The surface this binder covers is the exposed edge of a β-sheet, with a helix lying alongside it and a neighbouring stretch of sheet and loop that carries aromatic and acidic side chains. It belongs to a regulator of ribonuclease activity B domain-containing protein from Bacillales. All the structures and outcomes described here are computed predictions, and none has been measured.

Target sequence: MNLFSRKFPNDEDGQVLKMLYKQGVDFKELQNVDFFVAVPDKNSGESLLITLKNKDFNCELVQDDETKEWTCYCFVRMLLNHQDIIDVQKQLDELSKPYGGYSDGWGVMVD

Starting 68-residue minibinder: MRRLYLFFNKSLGLHITLAERDGKWVVVKATPASNPDDEVDVRVEVNENDRLTIVDPRGVRFRRRRRR

Predicted complex (target, then binder):
Amino acid sequence: MNLFSRKFPNDEDGQVLKMLYKQGVDFKELQNVDFFVAVPDKNSGESLLITLKNKDFNCELVQDDETKEWTCYCFVRMLLNHQDIIDVQKQLDELSKPYGGYSDGWGVMVD
Amino acid sequence: MRRLYLFFNKSLGLHITLAERDGKWVVVKATPASNPDDEVDVRVEVNENDRLTIVDPRGVRFRRRRRR
């Protein structure tokens, strides 16, 4: 056990938070968090976008030029709280399942 | 100005850190989420819309299987 890791849960989401903390990110301020949602095709992604907009998510559907895979990027302004990060991922996963989609992770840009 | 992008990609099972250097993104670190001591090499492509596409530098895209 490492003293530097005691502030954050030792799971895949907690490790991202630990890395953000080490970079000096201010956990007392709202941050722009990107959430990733994979979808199987364009029509599924477009239907998902409508559902997400009705839930007040700010999202964009993008196709990867090389793989032709579709991803819905959801942008949330929030505090970097471990349970809230898990909850948003879980909500996105549940909302995307009817369209064959799933939550595929998250990230933060640090300036 | 130097920006970092830190993210977890669940499909790849990776934690990835990118840094912006001289107008382009470079991988600083990539580690399996299950084994953070096991650093792996990845390639990153950045499209013009400020979104990132990750290409495995060993020539196989984990989510879509491409040949190099």

The binder's first strand pairs with that edge. Its Leu4, Leu6 and Phe8, followed by Lys10 in the loop, make backbone hydrogen bonds to target Val110, Val108, Trp106 and Asp104, respectively. Binder Leu6 and His15 lean on the helix, while Tyr5 and Phe7 lie against the sheet. Each step mutates the binder, starting from the best design so far, and is carried forward only if it improves the prediction.

Step 1 combines Lys10 to Val, Ala19 to Glu, Arg51 to Ala and Thr53 to Val, and computed binding stays about level. Binder Val10 holds target Asp104 through its backbone, as the lysine does. Binder Thr53's hydrogen bond to target Asp64 disappears, while binder Asn9 gains bonds to target Asp104, so losses and gains may cancel.

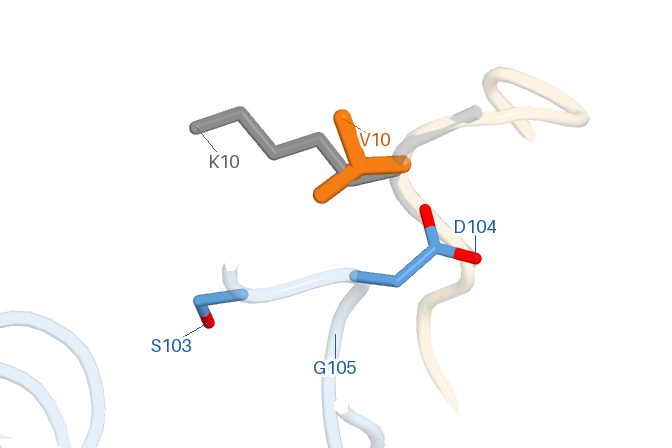
Lys10 to Val beside target Ser103, Asp104 and Gly105, with the old side chain gray, the new one orange and target residues blue. These views use one predicted model apiece and draw its polar contacts as dashes; the text follows the consensus of the predictions, so the two can differ.

Step 2, Arg64 to Leu alone, comes out ahead in the prediction and is kept. The arginine in this loop has no steady partner, and the leucine only grazes target Tyr73. The pose shifts, however, bringing binder Phe8 against target Gly105 and letting binder Asn9 hydrogen-bond to target Asp104. The benefit is probably indirect.

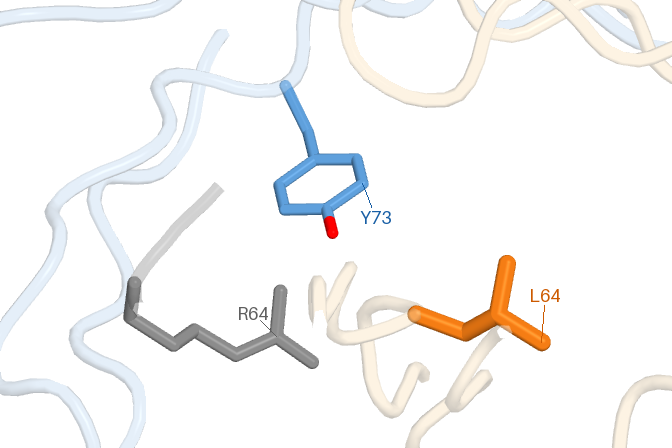
Arg64 to Leu near target Tyr73, with the old binder laid onto the new pose.

In step 3, Phe8 to Leu, Trp25 to Met and Arg65 to Trp together decrease predicted affinity. Binder Leu8 keeps the strand pairing but leaves target Gly105, and Met25 gives up the tryptophan's contact with target Met109. Binder Trp65 still touches target Tyr73 but loses the hydrogen bond to it and the contact with target Phe75. Any of these losses could be responsible.

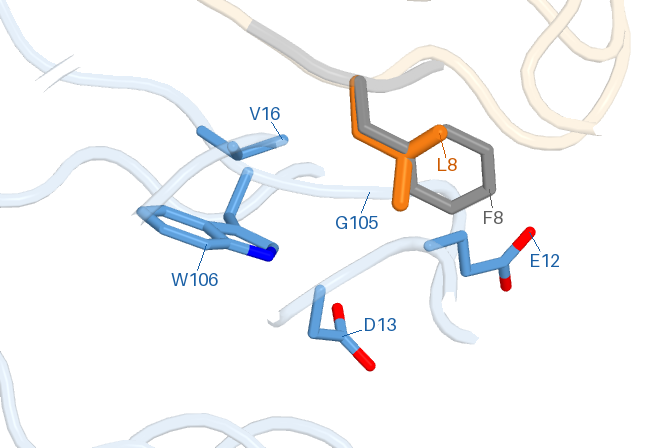
Phe8 to Leu among target Glu12, Val16, Gly105 and Trp106.

Step 4 tries Leu6 to Lys, Ala33 to Glu and Arg65 to Trp, and computed binding goes down sharply. Binder Leu6 nestles against Met19, Leu20 and Gln23 of the target helix. Lysine instead meets target Val16 and Met19, bringing a charge into greasy surroundings, while binder Glu33 lands near the similarly charged target Glu12. Both are plausible costs.

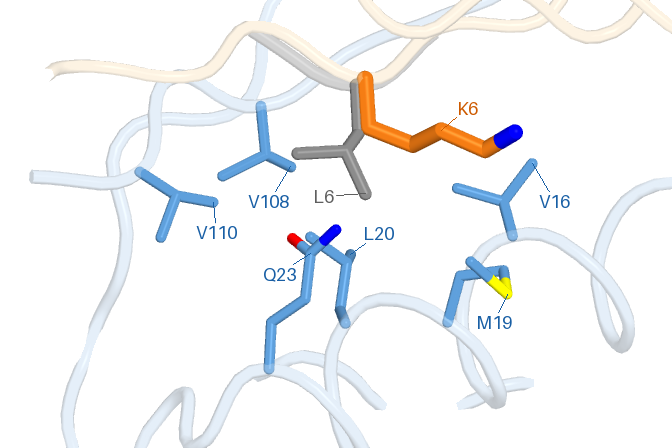
Leu6 to Lys with target Val16, Met19, Leu20, Gln23 and Val108.

With Arg3 to Phe, Tyr5 to Glu, His15 to Phe and Arg66 to Lys, step 5 underperforms in silico. Binder Tyr5 hydrogen-bonds to target Asp34 and lies along target Gly107 to Met109. Glutamate retains only the methionine contact and sets one carboxylate beside another, making it the likeliest culprit. Binder Phe15 trades a hydrogen bond to the backbone of target Glu12 for contact with target Val16.

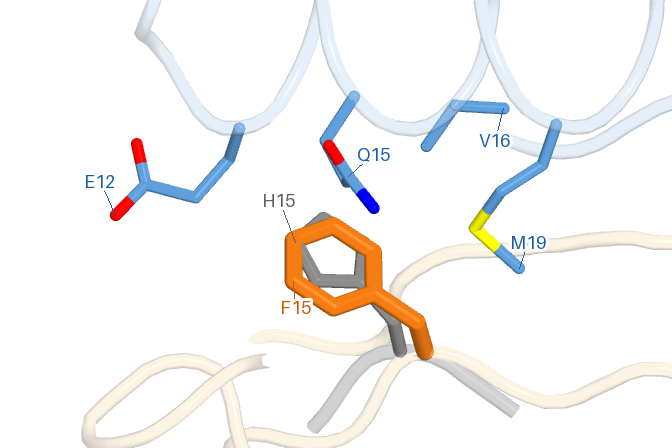
His15 to Phe against target Glu12, Gln15, Val16 and Met19.

Step 6 brings Tyr5 to Gly, Leu6 to Phe, Leu64 to Phe and Arg66 to Gly, a set that is expected to hurt. Binder Phe6 and Phe64 add contacts with target Val110 and Met109, respectively. Glycine, though, removes the tyrosine's ring and its bond to target Asp34, and it is a poor strand former, which may outweigh those additions.

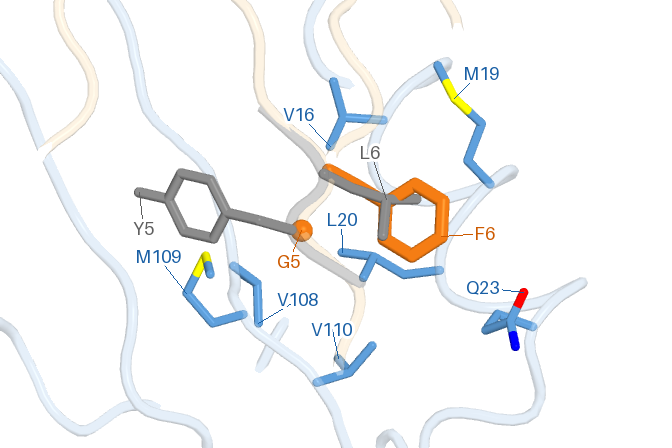
Leu6 to Phe and Tyr5 to Gly near target Met19, Leu20, Gln23, Val108, Met109 and Val110.

Step 7, with Tyr5 to Ile, Phe7 to Met, Ser11 to Asp and Asn47 to Ala, comes out behind in the prediction. Isoleucine suits a strand but cannot hydrogen-bond to target Asp34, and it touches only target Met109. Binder Met7 still meets target Phe36. Binder Asp11 keeps the serine's bond to target Tyr102 but puts a negative charge beside target Asp104, another possible penalty.

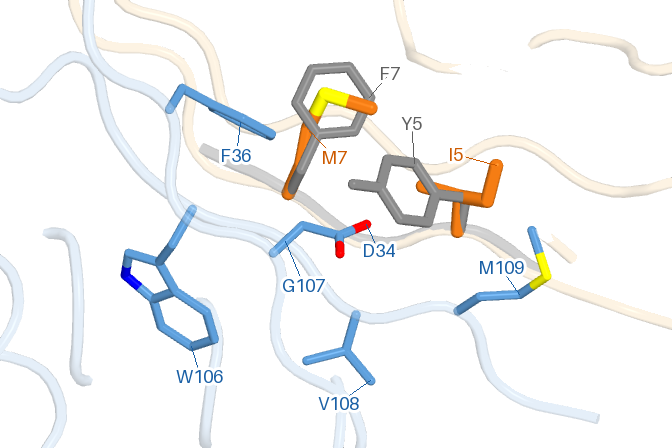
Tyr5 to Ile and Phe7 to Met with target Asp34, Phe36 and Trp106 through Met109.

Arg67 to Gly, alone in step 8, leaves predicted affinity essentially unchanged and is not kept. The binder's tail loses its contact with target Phe75 at this position, so that contact appears to contribute little.

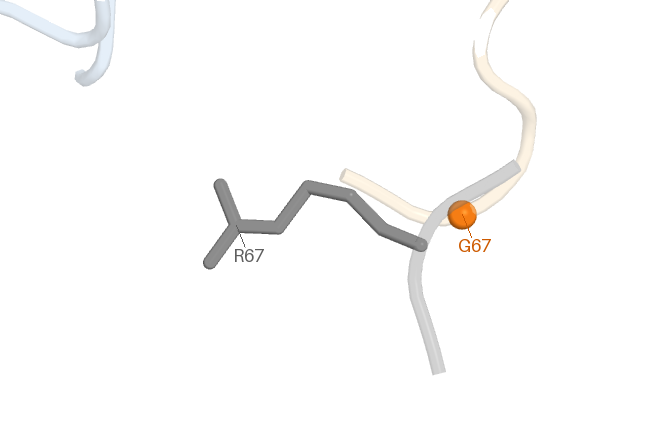
Arg67 to Gly, with the old binder laid onto the new pose and no target residue close enough to draw.

Step 9 combines Leu6 to Ile, Phe8 to Tyr and His15 to Phe, and it outperforms the best design so far in silico. All three are carried forward. Binder Ile6 preserves the leucine's helix contacts, and Tyr8 keeps a ring against target Glu12 along with the backbone pairing to target Trp106. Binder Phe15 loses the histidine's hydrogen bond but adds target Val16 to the helix surface it covers. A better hydrophobic fit is a reasonable reading, although no single mutation can take the credit.

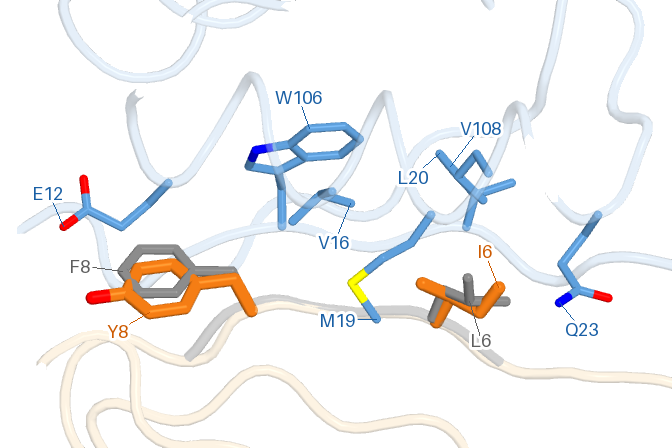
Leu6 to Ile and Phe8 to Tyr with target Glu12, Val16, Met19, Leu20, Trp106 and Val108.

In step 10, Phe15 to His, Thr53 to Val, Phe62 to Leu and Arg66 to Asp send computed binding down. The restored histidine regains its bond to target Glu12 and lets go of target Val16, while binder Leu62 loses the phenylalanine's contact with target Phe36. Reduced nonpolar contact at either site could explain the drop.

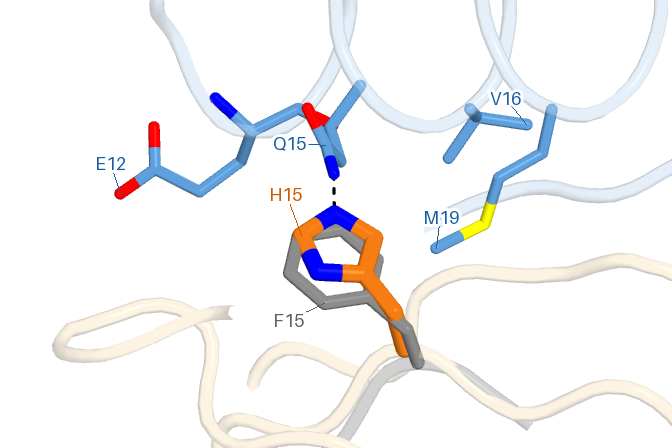
Phe15 to His beside target Glu12, Gln15, Val16 and Met19.

Step 11 makes Arg3 to Phe, Phe7 to Glu, Lys10 to Phe and Arg61 to Tyr, and predicted affinity decreases steeply. The binder can no longer be placed reliably, so there are no new contacts to interpret. Among the old ones, binder Phe7 rests on target Phe36 and binder Arg61 forms a salt bridge with target Asp64, and neither replacement offers the same chemistry.

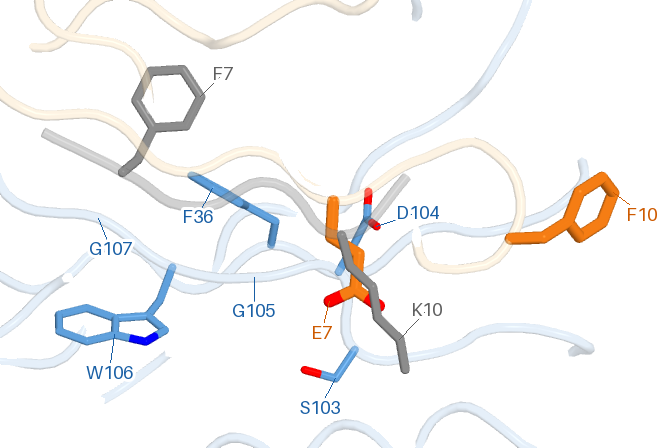
Phe7 to Glu and Lys10 to Phe near target Phe36 and Ser103 through Gly107, with the variant laid onto the earlier design's pose.

Step 12, Arg3 to Glu, makes little difference to the prediction. The arginine lies against target Met109 and Asp111, and glutamate gives up that packing and sits near the aspartate's negative charge. This end of the binder strand seems to tolerate even a charge reversal.

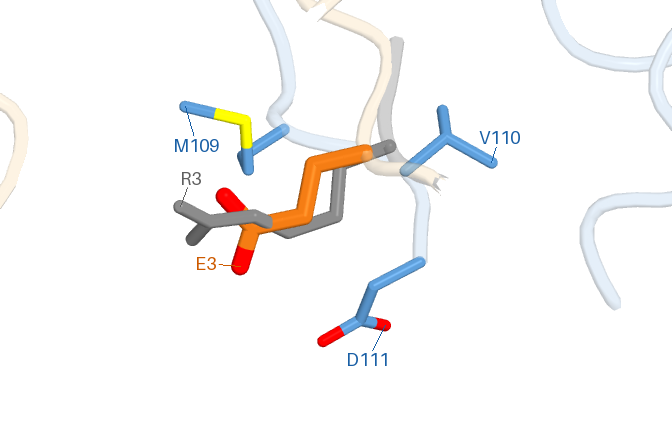
Arg3 to Glu next to target Met109, Val110 and Asp111.

Arg3 to His, Tyr5 to Lys, Trp25 to Tyr and Arg63 to Tyr make up step 13, which is expected to hurt. Binder Lys5 forms a salt bridge with target Asp34 but loses the ring's contact with target Val108. Binder Tyr63 lies along target Val62 to Asp64, yet forfeits the arginine's salt bridges to target Asp64 and Asp65. That acidic patch may prefer a positive charge to a ring.

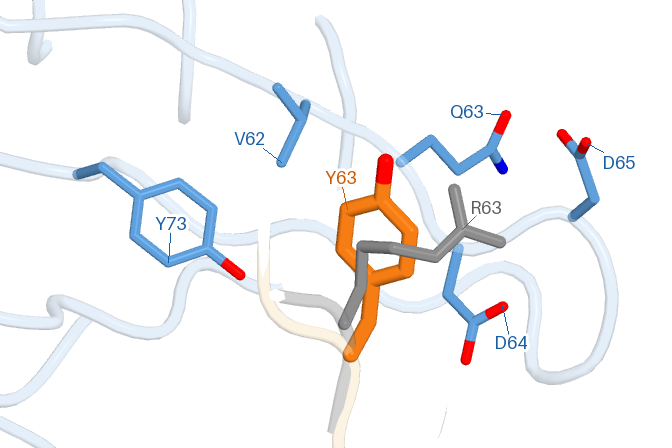
Arg63 to Tyr with target Val62, Gln63, Asp64, Asp65 and Tyr73.

Step 14 introduces Lys10 to Val, Glu48 to Lys, Val60 to Arg and Phe62 to Leu, and predicted affinity increases, so all four stay. Their own contacts do not explain the gain. Binder Val10 keeps the same backbone bond, Lys48 and Arg60 have no steady partner, and Leu62 merely brushes target Phe36, Thr71 and Tyr73. Elsewhere, binder Asn9 reaches target Phe36 and binder Arg51 pairs with target Glu60. The added positive charge may also suit this acidic surface.

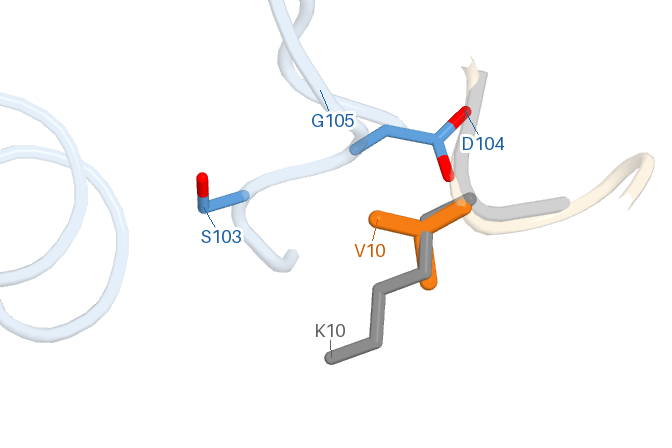
Lys10 to Val alongside target Ser103, Asp104 and Gly105.

Step 15 changes only Tyr8 to Asn and comes out far behind in the prediction. The asparagine keeps the strand pairing, touches target Val16 and even adds a hydrogen bond to the backbone of target Trp106, but the ring's contact with target Glu12 is gone. Together with the leucine variant in step 3, this suggests that the site wants aromatic bulk, which an extra hydrogen bond does not replace.

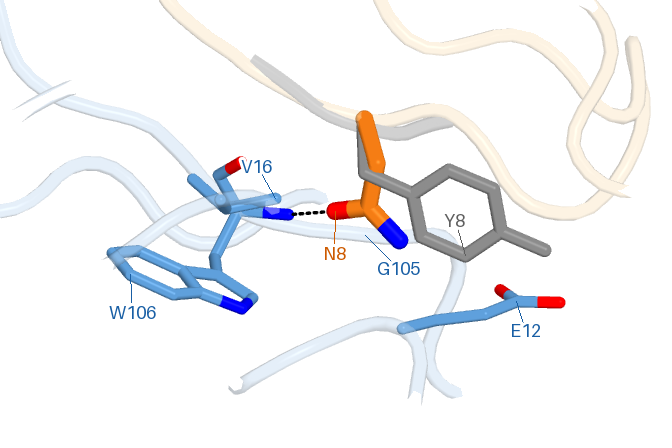
Tyr8 to Asn among target Glu12, Val16, Gly105 and Trp106.

Phe15 to Trp, on its own in step 16, underperforms in silico. Like histidine, tryptophan donates a hydrogen bond to the backbone of target Glu12, and as in step 10 the contact with target Val16 is lost. The plain phenyl ring seems to fit this face of the helix better than either nitrogen-containing ring.

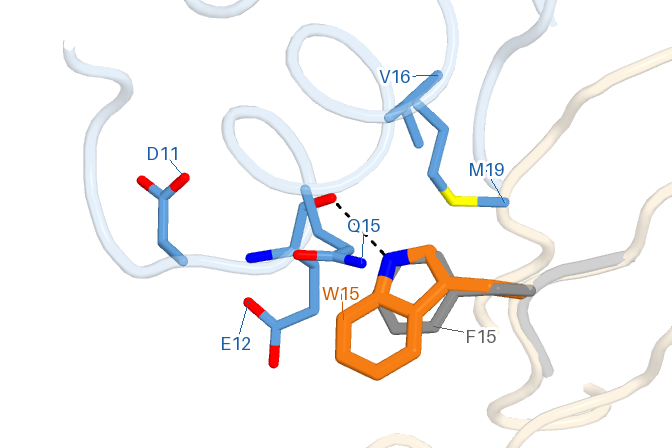
Phe15 to Trp against target Asp11, Glu12, Gln15, Val16 and Met19.

In step 17, Arg51 to His, Ile54 to Val and Arg60 to Lys leave computed binding about where it is, and they are not kept. Binder His51 loses the arginine's salt bridge to target Glu60 and its contact with target Val62, while the other two positions stay clear of the target. That salt bridge looks dispensable.

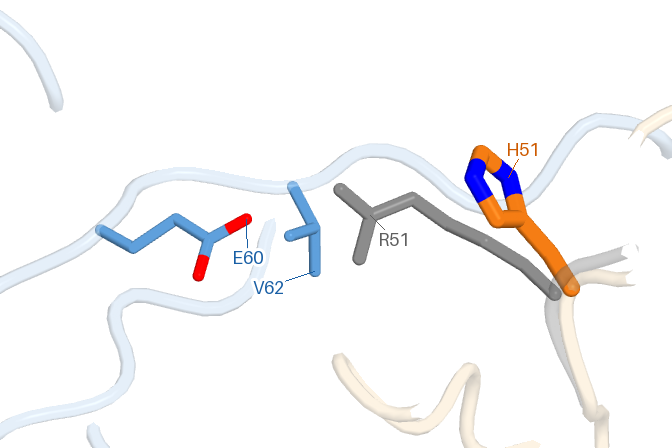
Arg51 to His near target Glu60 and Val62.

Step 18 combines Arg2 to Met, Ile6 to Glu, Arg51 to Lys and Arg66 to Glu, and predicted affinity decreases. Binder Glu6 finds a hydrogen bond to target Gln23 but presses a charge against target Met19 and Leu20. Reversing binder Arg66 removes its salt bridge to target Asp34 and its contact with target Met109, and binder Lys51 no longer holds target Glu60. The blame may be shared.

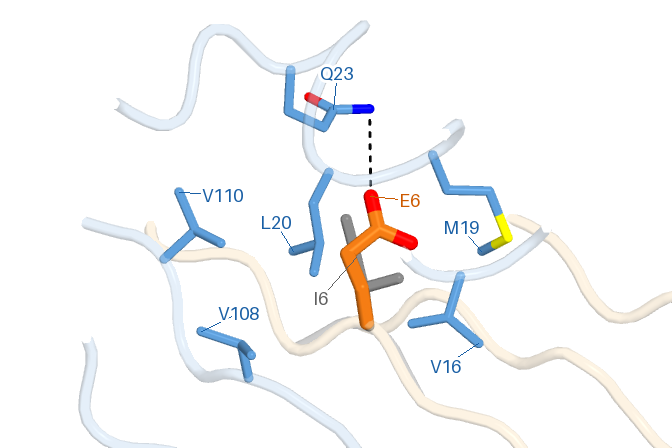
Ile6 to Glu with target Val16, Met19, Leu20, Gln23 and Val108.

The best design overall is the one from step 14, which is far ahead of the start in the prediction. It carries Leu6 to Ile, Phe8 to Tyr, Lys10 to Val, His15 to Phe, Glu48 to Lys, Val60 to Arg, Phe62 to Leu and Arg64 to Leu.

Final sequence: MRRLYIFYNVSLGLFITLAERDGKWVVVKATPASNPDDEVDVRVEVNKNDRLTIVDPRGRRLRLRRRR

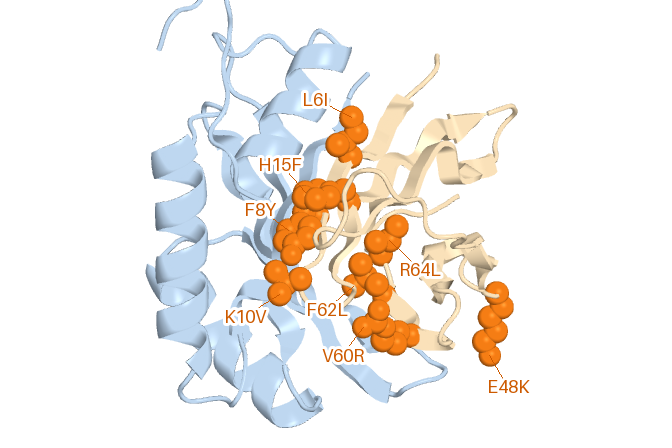
The whole final complex, with the target pale blue, the binder pale orange and side chains that differ from the start as orange spheres.

The predictions favor a binder that extends the target's sheet through backbone pairing at binder positions 4, 6, 8 and 10, with Asn9 and Ser11 hydrogen-bonding to target Asp104. Toward the helix, they favor Ile or Leu at binder position 6, Tyr or Phe at 8, and Phe at 15, with single mutations supporting the importance of the latter two positions. Toward the sheet, they favor binder Tyr5 reaching target Asp34 and binder Phe7 on target Phe36. Every set that replaces Tyr5 falls behind, though it is never changed alone.

Around this core, the predictions favor arginines at binder positions 61, 63, 65 and 66 facing the target's carboxylates, again on evidence from combined mutations, while positions 3, 51 and 67 appear forgiving. They argue against a charge at binder position 6, acidic side chains beside target Glu12, Asp34 or Asp104, and giving up a well-fitted aromatic ring for an extra hydrogen bond.